Target: Staphostatin A superfamily protein, from the Terrabacteria group.

Target sequence: MTQFEIINIIDVNPYSPNSSFLNVLEGNWFPKNFDTAPLKFVFNETMQPSYYCTKLDTNQRTIVLTEKSTLSIVIEICIINPNKIIFNLININAIGASPKMIFER

Starting nanobody (VHH), numbered sequentially: EVQLVESGGGLVQPGGSLTLSCAASGFTISTYDMAWYRQAPGKKRELVAYIDPSGSTVYMKSVKGRFTISRDNAKNSVYLQMNSLRAEDTAVYYCAAVNIRLKKEYWGQGTLVTVSS

A model of the two together, with the target as the first chain:
Amino acid sequence: MTQFEIINIIDVNPYSPNSSFLNVLEGNWFPKNFDTAPLKFVFNETMQPSYYCTKLDTNQRTIVLTEKSTLSIVIEICIINPNKIIFNLININAIGASPKMIFER
Amino acid sequence: EVQLVESGGGLVQPGGSLTLSCAASGFTISTYDMAWYRQAPGKKRELVAYIDPSGSTVYMKSVKGRFTISRDNAKNSVYLQMNSLRAEDTAVYYCAAVNIRLKKEYWGQGTLVTVSS
């Protein structure tokens, strides 16, 4: 049984210029450069853990997700193409640099 | 010493308005993402409104159209204009600042907003 890391996105930004850009993330993503669990992005307001989309920049192809209850836990995502992303989970209170992980589908 | 100091909270009737202010000292907010969070008794703290250095904003669905976050980098301050207040908006409101690149996160002590119904 594959255990997915569930990333539930609550899109609260009505100024997101391209909801189809954010929707590229939906589904299952598999790690390529780290031995880590696969990711599953969902858009379900009742699931946990939950993240607000606090930045969406189609020019830089970046998405920033901020954990629902704190500013200290943030996910930076760069969409390289529809099948490849760079994922960087940042806890600013943690010691050391956060690894940038490549996920593909 | 770094501080974020909220003010402007108080008791207001449903349908009323309040402006919350957050004054920063000990750092300059210009490169910081700024946010208002709130926490009602017995509930988890939740994001209310968020504004990045470029002025891009994000709001909770329940406050969109009623609340407006703004920043004034020259006064080193952030504001939350709250209109059409409801009993459910009763909470302690916290100002917060984050710069992910600098790994800095600051929180204020909070200001109480009570909307009596």
């Amino acid at each position: 049984m594959t255990q997915f890391e569930i990333i539930n996105i609550i899109d609260v930004n009505p100024y997101s210029p391209n909801s189809s850009f954010l929707n590229v993330l939906e589904g299952n993503w598999f790690p390529k450069n780290f031995d880590t669990a696969p990711l599953k992005f969902v858009f379900n307001e009742t699931m946990q853990p939950s993240y607000y989309c606090t930045k969406l920049d189609t020019n830089q192809r970046t998405i920033v997700l901020t954990e629902k209850s704190t500013l200290s836990i943030v996910i930076e995502i760069c969409i390289i193409n529809p099948n490849k992303i760079i994922f960087n989970l940042i806890n600013i209170n943690a010691i050391g640099a956060s690894p940038k992980m490549i996920f593909e589908r | 010493e770094v501080q974020l100091v909220e003010s402007g909270g108080g008791l207001v009737q449903p349908g009323g308005s309040l402006t919350l202010s957050c004054a920063a000292s000990g750092f300059t907010i210009s490169t910081y993402d700024m946010a208002w969070y709130r926490q009602a008794p017995g509930k988890k703290r939740e994001l209310v409104a968020y504004i990045d250095p470029s002025g891009s904003t994000v709001y909770m669905k329940s406050v969109k159209g009623r609340f407006t976050i703004s920043r004034d980098n020259a006064k080193n301050s952030v504001y939350l204009q709250m209109n059409s207040l409801r009993a459910e908006d009763t909470a302690v409101y916290y100002c917060a600042a984050v710069n992910i690149r600098l790994k800095k996160e600051y929180w204020g002590q909070g200001t109480l907003v009570t909307v009596s119904s």

All structures and binding effects described here are computed predictions, and none has been measured.

## Step 1: T57R and E105G

Combining T57R in the binder's CDR2 with E105G in CDR3 is disfavored by the calculation. The mutations add a positive charge and remove a negative one, but neither design has a reliable placement on the target, so contacts cannot explain the result.

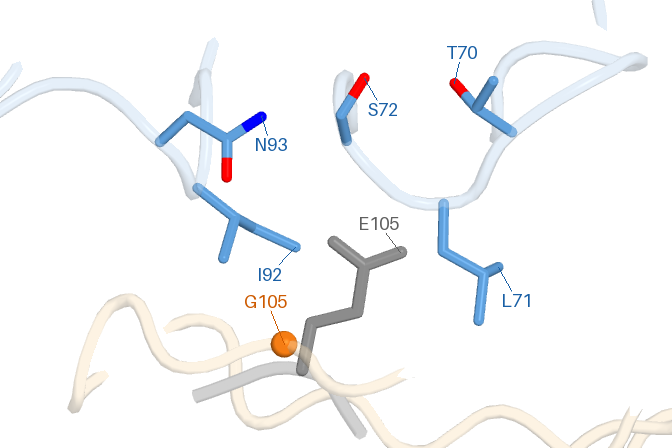
E105G, with the old side chain in gray, the new residue in orange and target T70, L71, S72, I92 and N93 in blue. Only one of the repeated predictions is pictured each time, with dashes for its possible hydrogen bonds; a bond that most other predictions lack is treated as absent in the text.

## Step 2: R101A

The CDR3 mutation R101A comes out behind in the prediction. A long, cationic side chain shrinks to a methyl group, and the binding geometry is uncertain both before and after.

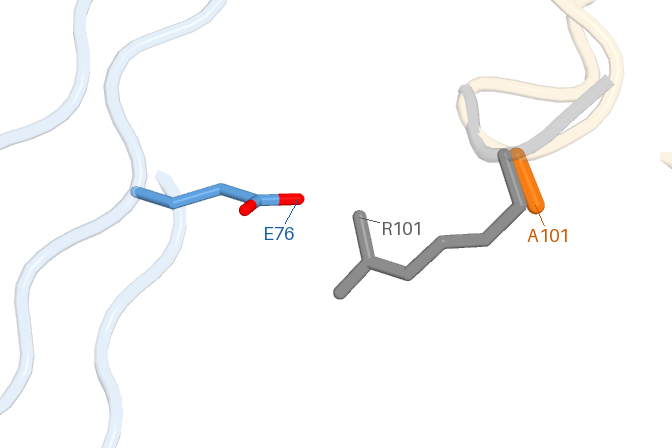
R101A, shown with target E76.

## Step 3: V58D and V98K

Together, V58D in CDR2 and V98K in CDR3 are expected to hurt. Both replace a small hydrophobic group with a charge, although no dependable complex is available to show whether either meets the target.

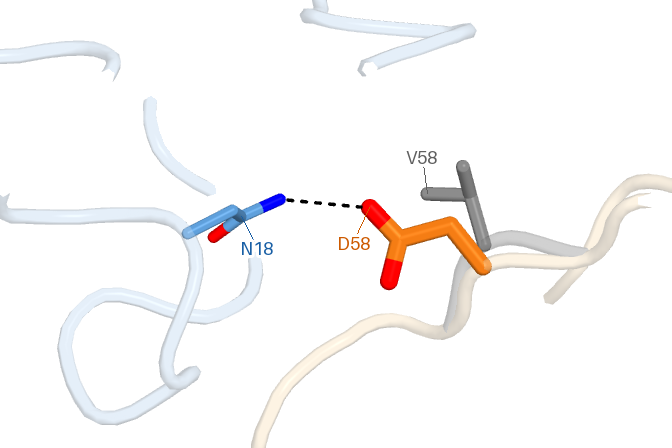
V58D and target N18, with the old binder overlaid on the new pose.

## Step 4: V98A

V98A is predicted to be damaging. Trimming this CDR3 valine removes nonpolar surface and leaves the binder's placement unresolved.

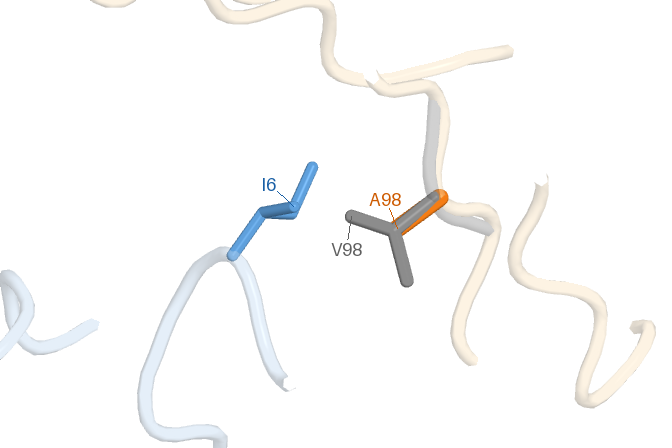
V98A and target I6, with the old binder overlaid on the new pose.

## Step 5: Y50K

The calculation disfavors Y50K in CDR2. Exchanging the aromatic ring for a flexible, charged chain yields no well-defined complex, and the starting design remains the parent sequence.

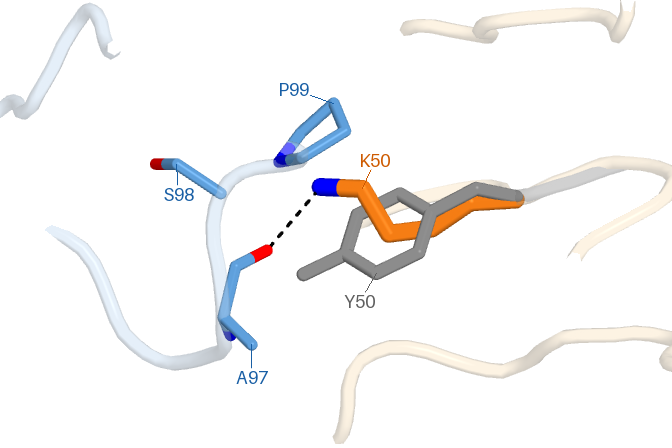
Y50K and target A97, S98 and P99, with the old binder overlaid on the new pose.

## Step 6: Y50F

Y50F comes out ahead in the prediction. The previously unsettled binder now adopts a defined pose, with F50 against target T54 on a strand and target L71 in a loop. Removing the hydroxyl may make the ring easier to bury beside that leucine in this sequence context. Y50F is carried forward.

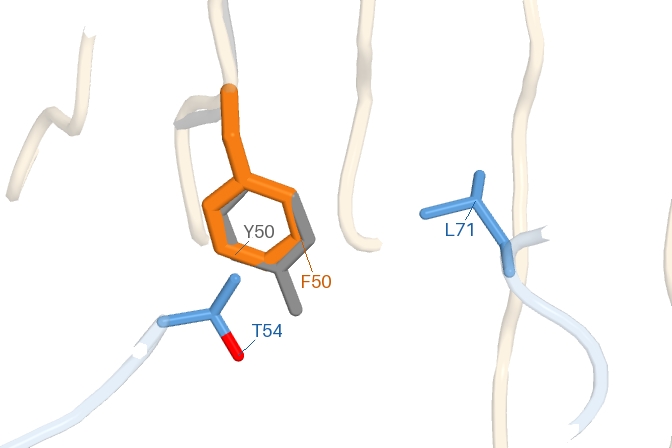
Y50F, shown with target T54 and L71.

## Step 7: V98R

On the new parent sequence, V98R is predicted to be strongly damaging. V98 makes a hydrophobic contact with target L71, whereas the arginine variant cannot be placed reliably. The longer, charged side chain may be hard to accommodate among its present neighbors.

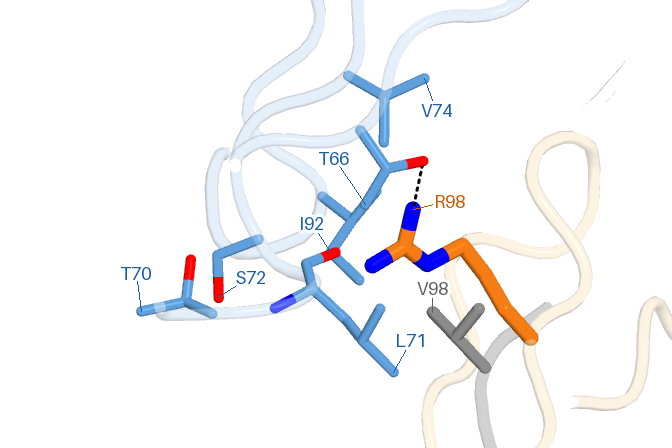
V98R, shown with target T66, T70, L71, S72, V74 and I92.

## Step 8: F50T and V58I

The CDR2 pair F50T and V58I comes out far behind in the prediction. In the parent sequence, both positions touch target T54, and F50 also reaches target L71. The variant loses this defined arrangement. Threonine may be too small to replace the ring, but its effect is not separated from that of V58I.

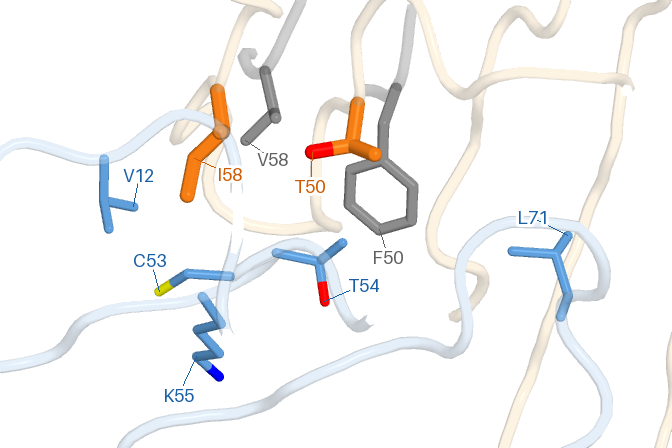
F50T and V58I, shown with target V12, C53, T54, K55 and L71.

## Step 9: F50Y and V98K

F50Y with V98K is heavily disfavored by the calculation. F50 and V98 both lie against target L71, and the pose becomes uncertain when they are replaced. Adding a hydroxyl and a charge around that leucine is a plausible cause.

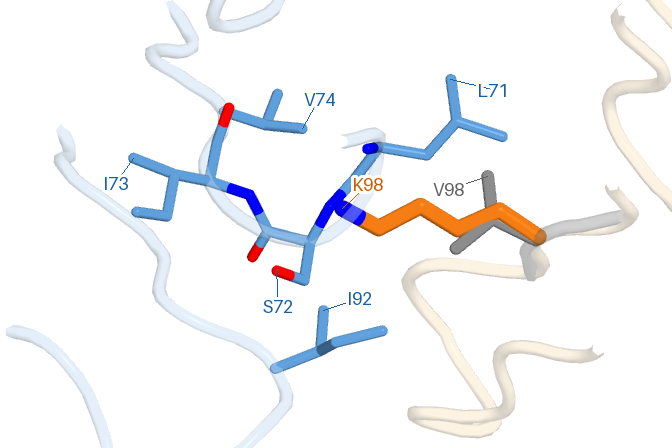
V98K and target L71, S72, I73, V74 and I92, with the variant overlaid on the earlier design's pose.

## Step 10: V98I and E105A

In CDR3, V98I and E105A together are expected to hurt considerably. In the parent sequence, V98 meets target L71, while E105 hydrogen-bonds to target T70 and rests against target S72 and I92. The variant has no trustworthy pose. Alanine lacks the glutamate's reach and polar group, although added bulk at position 98 could also contribute.

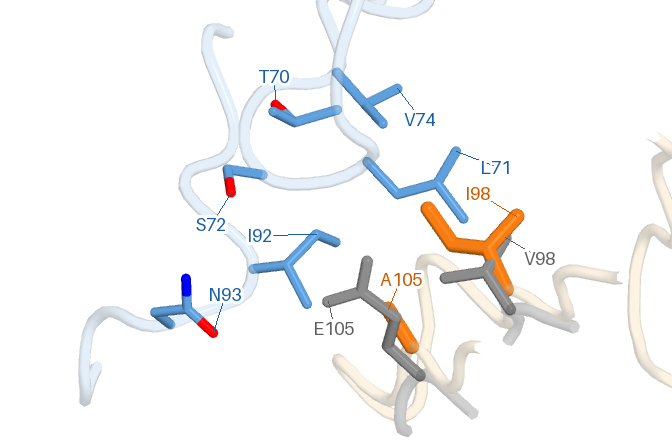
V98I and E105A, shown with target T70, L71, S72, V74, I92 and N93.

## Step 11: V58E and Y59S

The adjacent CDR2 mutations V58E and Y59S are predicted to be very damaging. Beforehand, V58 contacts target T54 and Y59 has no consistent target partner; afterward, the binding mode is unresolved. Either a charge at a packing position or the loss of the neighboring ring could be responsible.

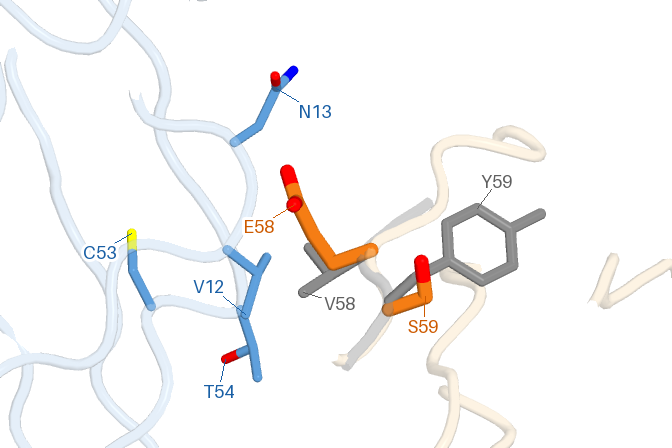
V58E and Y59S, shown with target V12, N13, C53 and T54.

## Step 12: F50Y and A97I

Pairing F50Y with the CDR3 mutation A97I puts the variant far behind in the prediction. F50 contacts target T54 and L71, and A97 only grazes that leucine. The variant lacks a dependable placement, possibly because isoleucine crowds the base of CDR3, though the restored hydroxyl may also matter.

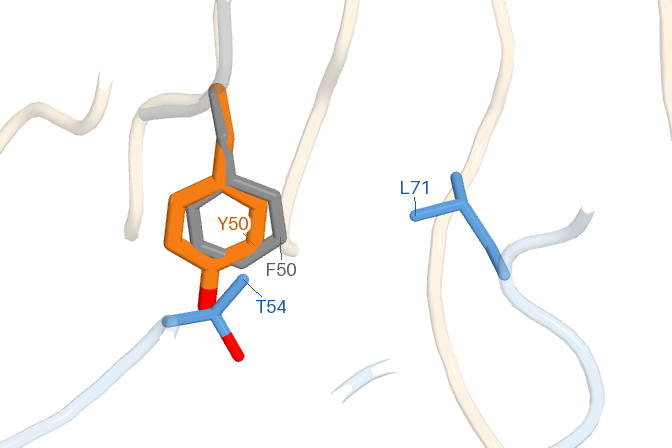
F50Y and target T54 and L71, with the variant overlaid on the earlier design's pose.

## Step 13: Y59R

Y59R in CDR2 is strongly disfavored by the calculation. The defined pose disappears even though Y59 makes no persistent contact with the target, so the interface does not explain the result. The parent sequence still carries only Y50F.

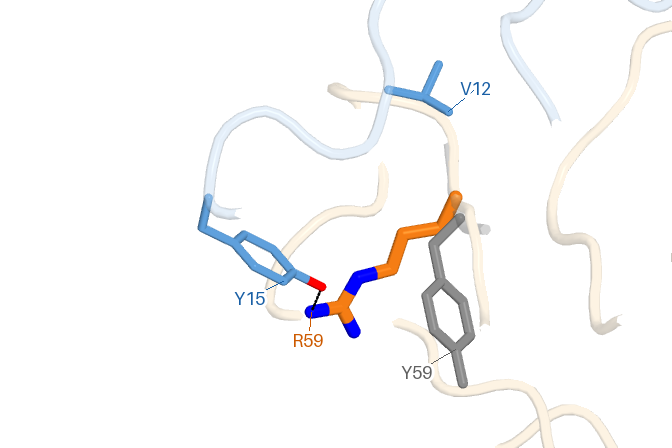
Y59R, shown with target V12 and Y15.

## Step 14: V98R and E105L

V98R combined with E105L is predicted to be highly advantageous. Where V98 simply touches target L71, R98 lies along target L71 and I92 and hydrogen-bonds to target T66 and the L71 backbone. Arginine suits such a mixed surface, offering a nonpolar stem and a hydrogen-bonding tip. L105 gives up the glutamate's hydrogen bond to target T70 and contact with target I92, and settles against target L71 and S72.

Elsewhere, binder K103 gains a hydrogen bond to the backbone of target A94, while binder V58 and I100 lose contact with target T54 and I90, respectively. Because V98R alone is damaging in step 7, the arginine appears to depend on E105L, perhaps because a nearby glutamate would divert it from the target. E105L is not tested alone. Both mutations are carried forward.

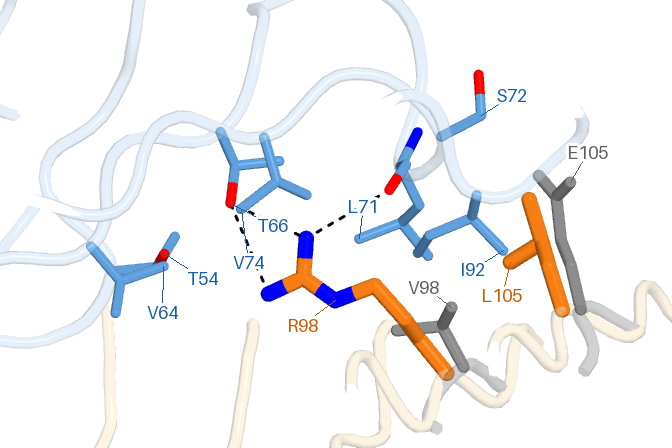
V98R and E105L, shown with target T54, V64, T66, L71, S72, V74 and I92.

## Step 15: V58L

V58L is predicted to be tolerated, with essentially no change in standing. This CDR2 position trades a contact with target V12 for one with target Y52, apparently an even exchange of nonpolar packing. The parent sequence keeps valine.

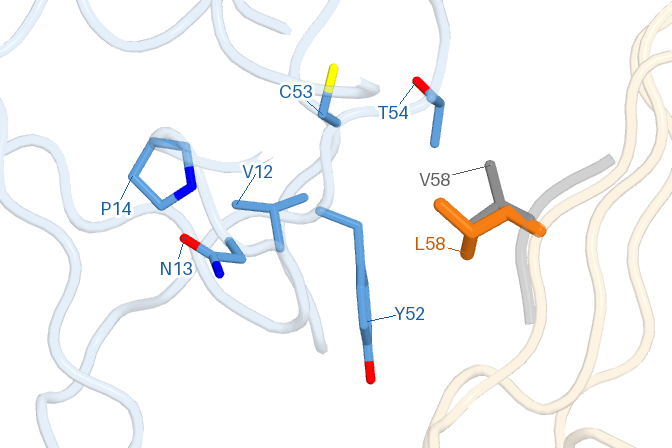
V58L, shown with target V12, N13, P14, Y52, C53 and T54.

## Step 16: F50Y

F50Y is favored by the calculation in this background. The ring keeps its contact with target T54 but leaves target L71. Binder V58 gains contacts with target Y15 and T54, and binder Y59 forms a backbone-to-backbone hydrogen bond with target N13, while framework Y37 loses contact with target T70.

The preference is the reverse of that in step 6. With R98 and L105 now covering target L71, tyrosine may let CDR2 sit closer to the target loop containing N13. Y50 returns to the parent sequence.

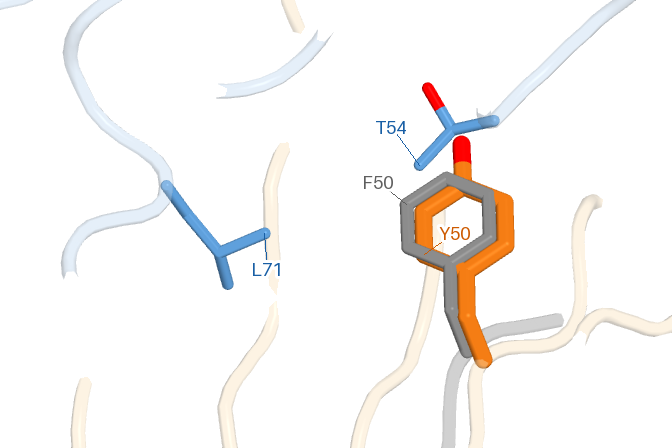
F50Y, shown with target T54 and L71.

## Step 17: R101S and L105A

The CDR3 mutations R101S and L105A are expected to hurt substantially. Neither residue at position 101 engages the target steadily. L105 sits against target L71 and S72, whereas A105 only brushes target S72 and I92.

Binder A35 and Y37 gain contacts in the target's T70–L71 segment, but the V58 and Y59 interactions acquired in step 16 vanish. Lost leucine packing is a likely cause, although R101S may contribute, given the result for R101A in step 2.

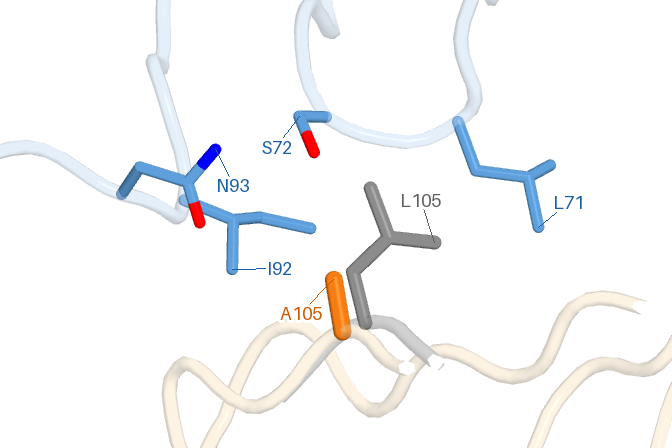
L105A, shown with target L71, S72, I92 and N93.

## Step 18: K103R and L105A

With K103R and L105A, the variant comes out far behind in the prediction. In CDR3, R103 preserves the lysine's contact with target I92 and its hydrogen bonds to the backbone of target A94 and G96. A105 again makes only glancing contacts, and framework W107 loses its contact with target L71.

New packing by binder A35 and Y37, and a main-chain hydrogen bond between binder L47 and target K68, do not compensate. The pattern shared with step 17 points to L105A, without isolating it. Neither mutation is kept.

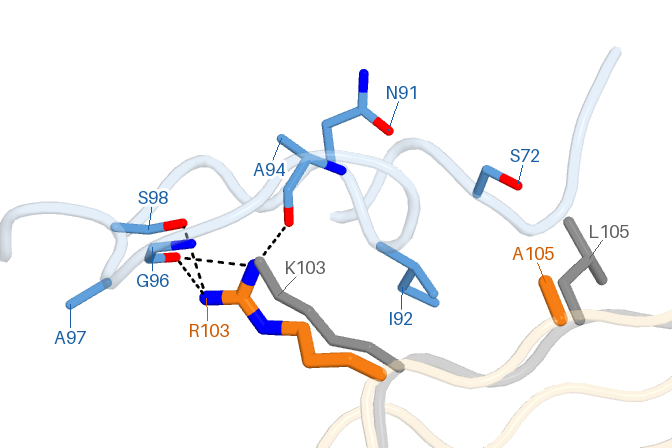
K103R and L105A, shown with target S72, N91, I92, A94, G96, A97 and S98.

## Final design

The best design is that of step 16, which differs from the start by V98R and E105L and comes out far ahead of it in the prediction.

Final sequence: EVQLVESGGGLVQPGGSLTLSCAASGFTISTYDMAWYRQAPGKKRELVAYIDPSGSTVYMKSVKGRFTISRDNAKNSVYLQMNSLRAEDTAVYYCAARNIRLKKLYWGQGTLVTVSS

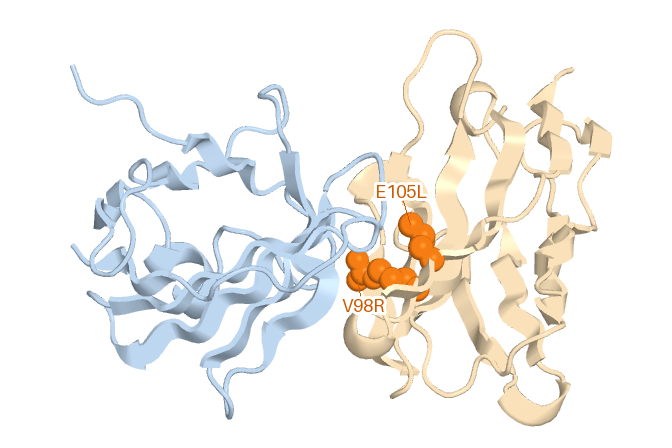
The final complex, with the target in pale blue, the binder in pale orange and the side chains that differ from the start as orange spheres.

## What the target favors

The predictions favor a binder that surrounds target L71 with nonpolar surface and hydrogen-bonds to the nearby backbone. Binder R98 does both when paired with leucine at position 105, and framework Y37 and W107 add further packing. In CDR3, hydrophobic I100 covers target V74 and I90, while a long, basic side chain at position 103 reaches the backbone of target A94 and G96.

In CDR2, the calculation prefers an aromatic ring at position 50 against target T54, specifically tyrosine once R98 and L105 are present. Position 58 accepts valine or leucine, and Y59 pairs its backbone with target N13. The modelled interface also includes framework contacts untested by mutation: R45 with the target S69 backbone, L47 with target Y52, K64 with target N13, and a salt bridge from K61 to target D11.

The predictions argue against R98 while E105 remains, and against replacing Y59 or R101. Variants with glycine or alanine at 105, an acid at 58 or a nonaromatic residue at 50 are also disfavored, although most carry a second mutation. Positions 50, 98 and 105 are best judged together, since the predicted preferences at 50 and 98 reverse with the surrounding sequence.